# A helical minibinder against a fungal peroxiredoxin

The target is a putative peroxiredoxin from Agaricomycetes, possibly a single domain of that protein. The site is a largely hydrophobic patch, formed by helices and loops and bordered by charged side chains.

Target sequence: MAPTIKVGDIIPEATFSYIPYSPELESGLVCGTPIKLDIHKDWKGKKVVLFAVPGAFTPTCHVNHLPPYLEKYSEFKAKGVDIIAVIAGNDPFVMSGWGRFSGLKDKILTLSDTDAEWSKKHGLGNASAEQRTGRYAMILDDLKVQYIDIETARGVAVSGADAVLNKL

Starting binder, 83 residues: QLSREERRRLMQRRLERVRDFAFRRVRRAANGNPDAEEAARMLERILRSMLRYNDDDDPDDYEEQLEIMEEVGREWLRAIRRR

Here is the predicted structure of the unmutated complex.
Amino acid sequence: MAPTIKVGDIIPEATFSYIPYSPELESGLVCGTPIKLDIHKDWKGKKVVLFAVPGAFTPTCHVNHLPPYLEKYSEFKAKGVDIIAVIAGNDPFVMSGWGRFSGLKDKILTLSDTDAEWSKKHGLGNASAEQRTGRYAMILDDLKVQYIDIETARGVAVSGADAVLNKL
Amino acid sequence: QLSREERRRLMQRRLERVRDFAFRRVRRAANGNPDAEEAARMLERILRSMLRYNDDDDPDDYEEQLEIMEEVGREWLRAIRRR
């Protein structure tokens, strides 16, 4: 199914699951408790950078996609970005562990689109894998889509930190 | 010389062995401590999640995946042993 979300759209309603950051998570012995994030409620009035990876802890995602967003965090903030979020089809516990291991703290939210349900519904799923998102990024301004693109080949070309920064 | 498919299968088996070894070590180190057992279950979820990626068929990605698994396993084991 081809992507159905376009620049100029209000992003469709979504409720993602995540474990909010707290310093106690840094021990590695505390799992936390998942809560829901309703993007129409929680991202209203915000400038949001949202990017999606096929799987937490997997090579391209862990090595090439996520780190540049963290490394360039201050550049995103300087351009007025309120929230940076990464989503994947992994459960919220795996996403939380990935955030801890990657040193994200409270800078980048790690959200679960569990089994890629929302991404698949909107043509942003991984065609080869039933429970994985595609590799994509969006820029939202008060829920309105300013940029959206999805990778059609291996690697990070349109959904990485540099590509998104160039669109802000 | 191994074919691309044979390399993929070999690396798949290596990933499974590393997962199973890390899983057993972390469970043993947790030794029934409730907080450490929670962390061990978290590691199991993470390692199983990483194996979904092995559907990509690129042997070079499998080698990187193995390195990530080993590092994650060491990090969780260190946290449990400091308990």

All structures and outcomes here were computed, so any change in binding is a prediction and not a measurement.

Helices 2 and 3 of the starting binder lay across target F57, F93, V94 and F101, while the acidic loop between them faced target R154. Each mutant carried one change and was compared with the reference, the best design up to that point, replacing it only by outperforming it.

## The C-terminus and the neighbouring helices

The first mutant changed R to Q at position 83, the binder's last residue, which rested against target L29. Predicted binding was unchanged. Glutamine kept that contact, so the positive charge probably mattered little here.

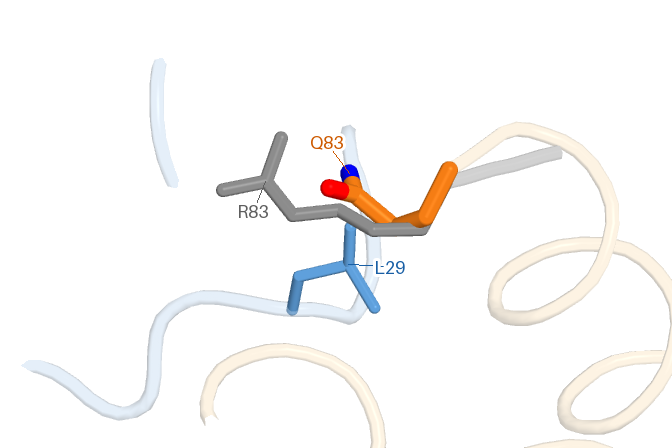
R to Q at position 83 near target L29, with the old side chain gray, the new one orange and the target blue. Each close-up shows one of several predicted models, with close polar atoms joined by dashes; the text goes by what most predictions agree on, which may be fewer bonds.

Next came E to P at position 75 in helix 3, where the glutamate formed a salt bridge with target R100 and lay against F101. This mutant underperformed in silico. Proline held neither contact and, lacking an amide hydrogen, may also have disturbed the helix.

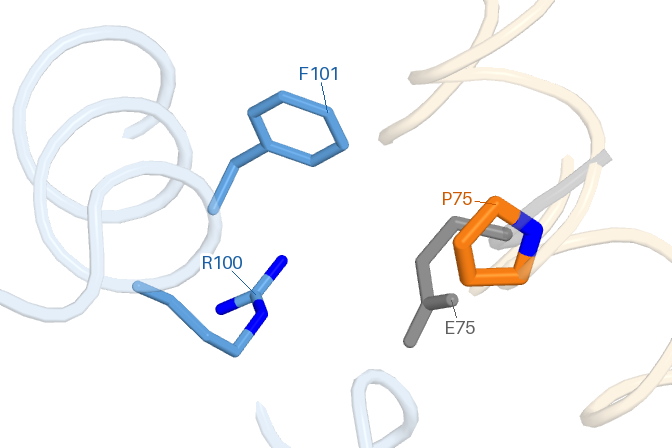
E to P at position 75, with target R100 and F101.

In helix 2, S to L at position 49 replaced a small side chain that sat against target V94. Predicted binding was sharply reduced. The binder could no longer be placed reliably on the target, which suggested that there was too little room for leucine.

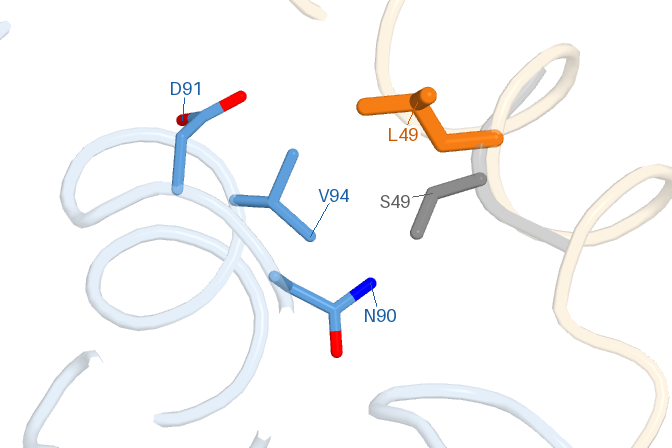
S to L at position 49, with target N90, D91 and V94.

W to M at position 76 exchanged a helix 3 ring that leaned on target R100. Predicted binding stayed about level. Methionine only grazed target G28 and R100, but binder Y53 gained contacts with target G55, G89 and N90, which may have offset the loss.

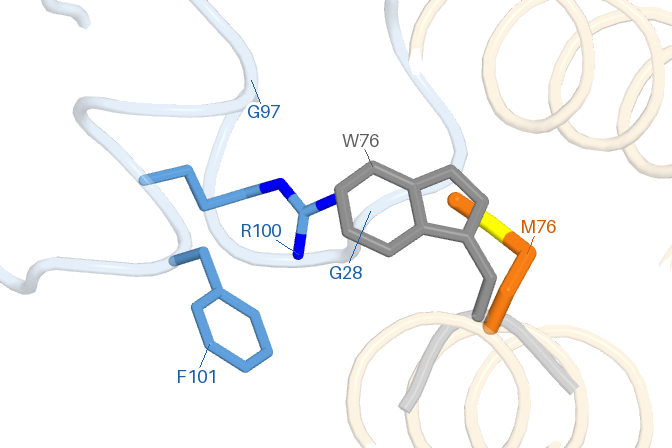
W to M at position 76, with target G28, G97, R100 and F101.

## The acidic loop and the L29 edge

D to E at position 57 lengthened a loop residue that had no persistent contact with the target. Predicted binding was improved, and this mutant became the reference. The glutamate made no lasting contact either, although binder Y53 now lay against target G55 and G89 and hydrogen-bonded to the G89 backbone. Any benefit was presumably indirect, and since similar Y53 contacts had appeared with M76 without a gain, they did not fully explain it.

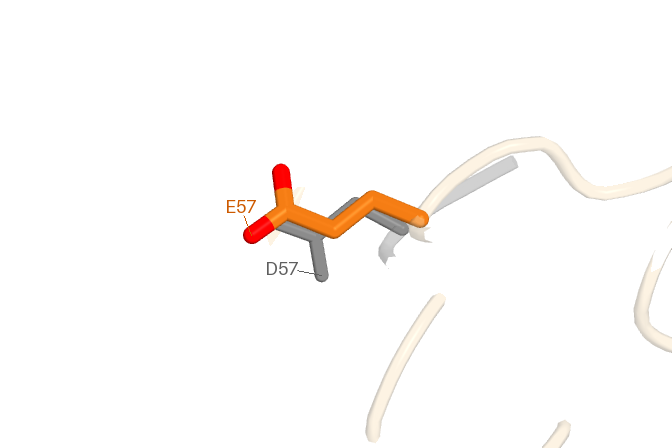
D to E at position 57, with no target residue near enough to draw.

In helix 2, D to Y at position 35 altered a residue that just brushed target L29. The mutant underperformed the new reference in silico. Tyrosine made no more of L29 than aspartate had, so the contacts offered no explanation. An aspartate near the start of a helix often stabilizes it, and that may have been lost.

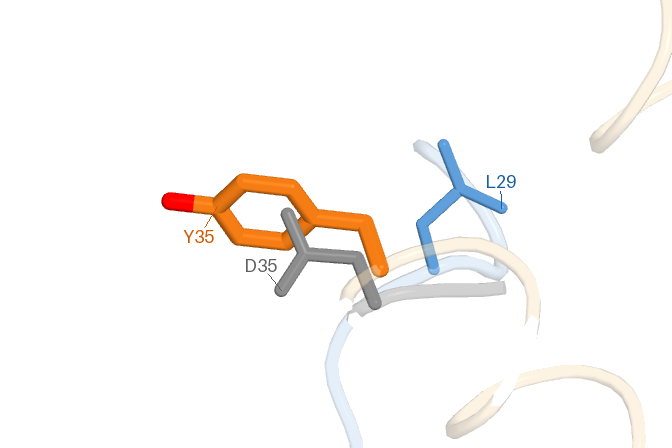
D to Y at position 35, with target L29.

The same substitution in the loop, D to Y at position 55, replaced an aspartate in marginal contact with target R132. Predicted binding was reduced. The tyrosine found no stable partner, binder S49 lost a hydrogen bond to target N90, and binder Y53 shifted from target G55 and G89 toward T58 and P59. Removing negative charge near the target's arginines may have unsettled this end of the interface.

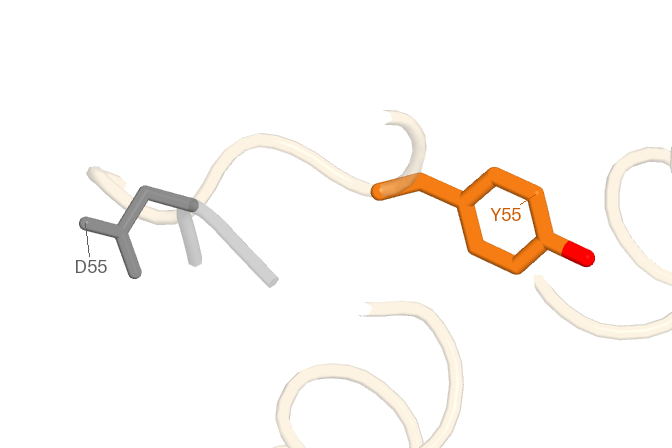
D to Y at position 55, with the old binder overlaid on the new pose and no target residue near enough to draw.

Late in helix 3, I to A at position 80 trimmed a side chain that hardly reached target L29. This left predicted binding essentially unchanged. Alanine remained in slight contact, while binder D35 and A79 settled against target L29 and G28, and binder I46 lost touch with target V94. The isoleucine's bulk seemed dispensable.

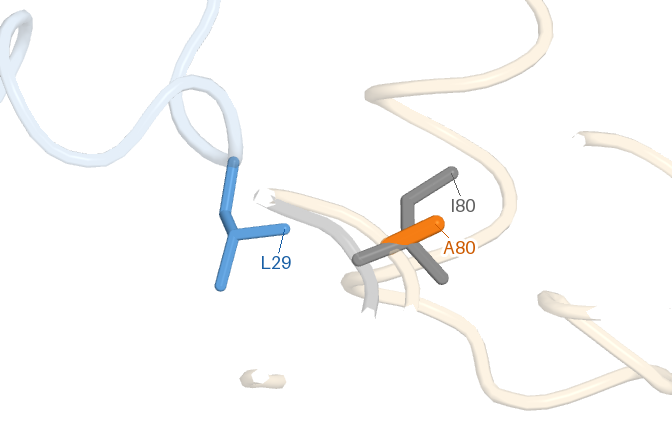
I to A at position 80, with target L29.

I to Y at position 80 then enlarged that same lightly engaged isoleucine. In silico, this mutant underperformed. Tyrosine made fuller contact with target L29, but binder E75 lost its salt bridge to target R100, and binder W76 came away from target G97 and R100. The ring probably levered helix 3 off its partners, gaining a peripheral contact at the cost of more useful ones.

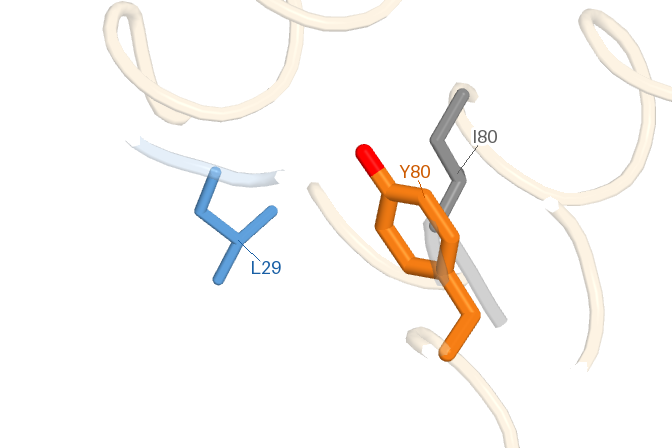
I to Y at position 80, with target L29.

## The hydrophobic patch and its rim

E to D at position 71 shortened a helix 3 side chain lying on target F101. Predicted binding was much the same. Aspartate scarcely reached the ring, and binder R52 picked up a contact with target Q131. The F101 contact from this position appeared to be a minor one.

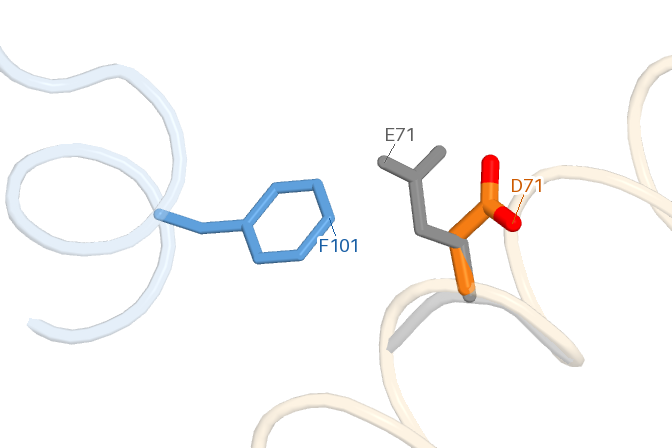
E to D at position 71, with target F101.

I to V at position 46 took one carbon from a helix 2 residue nestled against target F57 and V94. Predicted binding was reduced. Valine still touched both, but binder W76 lost its contacts with target G97 and F101. The isoleucine likely filled this hydrophobic space better and helped support the neighbouring helix.

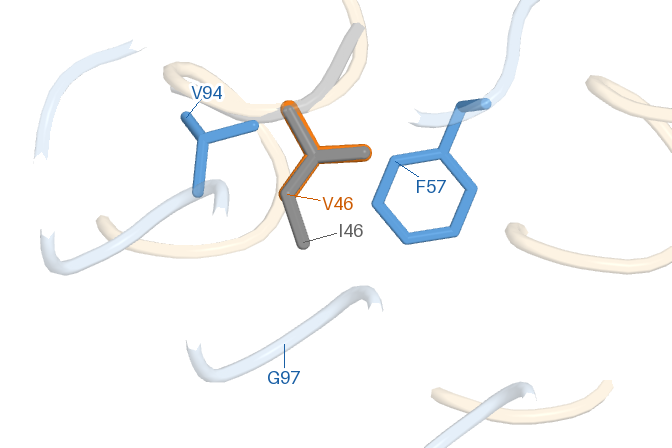
I to V at position 46, with target F57, V94 and G97.

At position 64 in helix 3, E to A removed a side chain that ran along target P59 and V63. The mutant underperformed in silico. Alanine reached P59 but not V63, suggesting that the glutamate's methylene groups had provided useful nonpolar contact, even without a salt bridge.

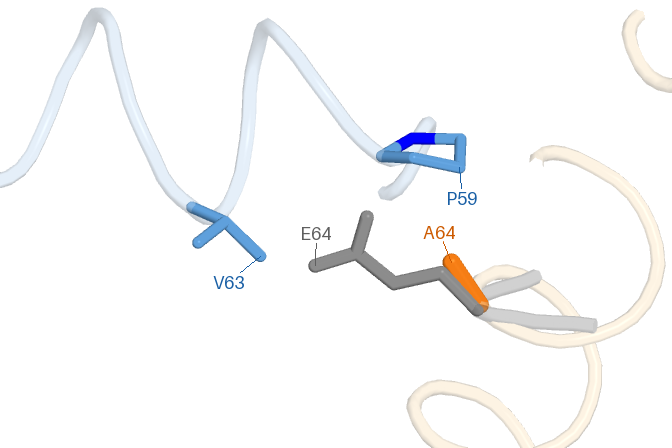
E to A at position 64, with target P59 and V63.

A to L at position 79 added bulk where alanine skimmed target S27, G28 and L29. A reduction in predicted binding followed. Leucine pressed against S27, while binder W76 parted from target G97 and F101. As with tyrosine at position 80, a larger side chain seemed to displace the end of helix 3.

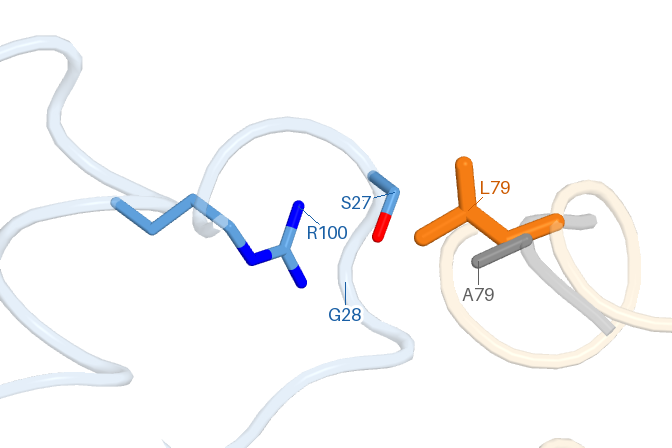
A to L at position 79, with target S27, G28 and R100.

## Helix 2 against the target's loops

Y to F at position 53 removed a hydroxyl. The tyrosine had contacted target G55, G89, N90 and R132, hydrogen-bonding to the backbones of G89 and Q131 and, through its own backbone, to R132. This mutant outperformed the reference in silico and took its place. Phenylalanine gave up the hydrogen bonds but kept the ring contacts and also lay against Q131. Binder R52 gained contact and a backbone hydrogen bond with target Q131, and binder R45 settled against target D91. The plain ring may have seated better without a hydroxyl to desolvate and orient.

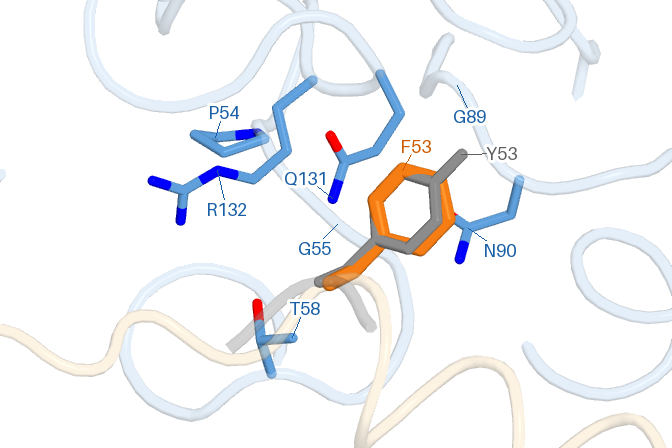
Y to F at position 53, with target residues including G55, G89, N90, Q131 and R132.

S to V at position 49 replaced a serine that, in this reference, hydrogen-bonded to target N90 as well as touching V94. Predicted binding was greatly reduced. Valine kept V94 but could not make the hydrogen bond. Binder R52 lost its salt bridge to target D115 and its hydrogen bond to Q131, and binder M42 left target C31. Together with the leucine result, this pointed to a tight, partly polar spot where larger hydrophobic groups dislodge helix 2.

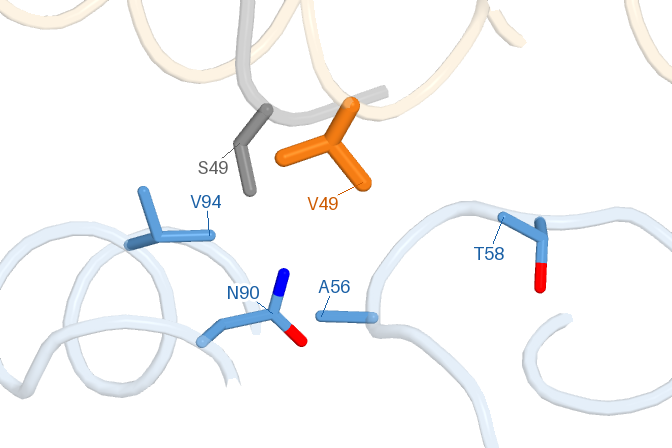
S to V at position 49, with target A56, T58, N90 and V94.

A to S at position 39 added a hydroxyl to a residue resting on target L29. Predicted binding was effectively unchanged, so the alanine stayed. Serine kept L29 and hydrogen-bonded to the backbone of target G28, a bond that perhaps only replaced one made with water.

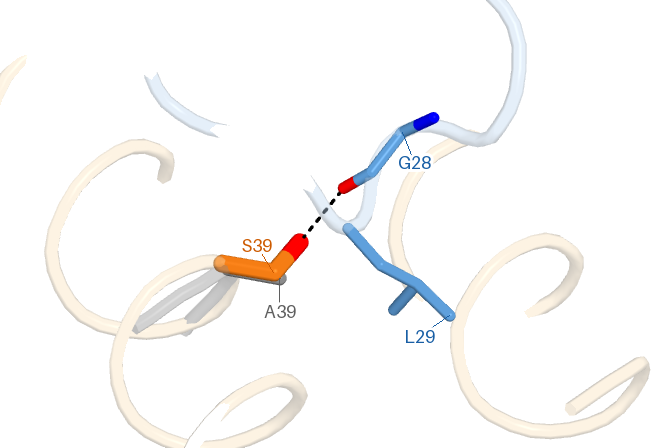
A to S at position 39, with target G28 and L29.

## What the site favors

The best design combined D to E at position 57 with Y to F at position 53. It outperformed the starting binder in silico by a wide margin, with a confidently predicted interface.

Final binder: QLSREERRRLMQRRLERVRDFAFRRVRRAANGNPDAEEAARMLERILRSMLRFNDDEDPDDYEEQLEIMEEVGREWLRAIRRR

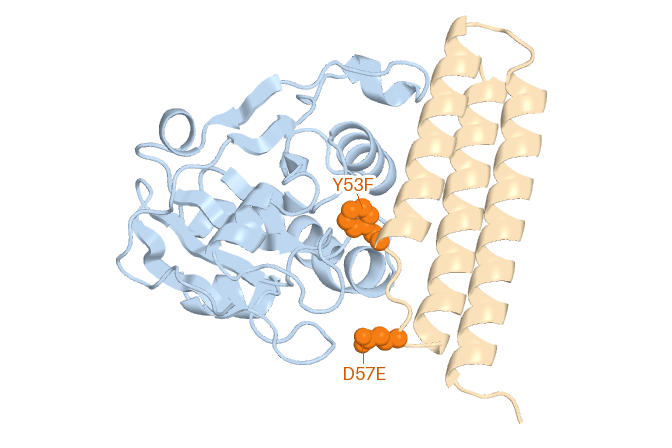
The final complex, with the target pale blue, the binder pale orange and the side chains that differ from the start as orange spheres.

The predictions favor a well-fitted hydrophobic centre. Binder M42, I46, M50, I68 and V72 covered target F57, F93, V94 and F101, although only position 46 was varied, and there isoleucine did better than valine. Beside this centre, they favor a small polar serine at position 49, facing target N90, and phenylalanine over tyrosine at position 53.

Around the rim, the modelled interface paired opposite charges: binder R45 with target D91, binder R52 with target D115, binder E75 with target R100, and binder D55, D58 and D61 with target R154. The predictions favor keeping the loop acidic, with glutamate at position 57, and keeping a long side chain at position 64. Positions 39, 71, 76 and 83 tolerated the changes tried, and position 80 accepted alanine.

They argue against proline within helix 3, tyrosine in place of the aspartates at 35 and 55, added bulk at 79 and 80, and above all a larger hydrophobic side chain at position 49.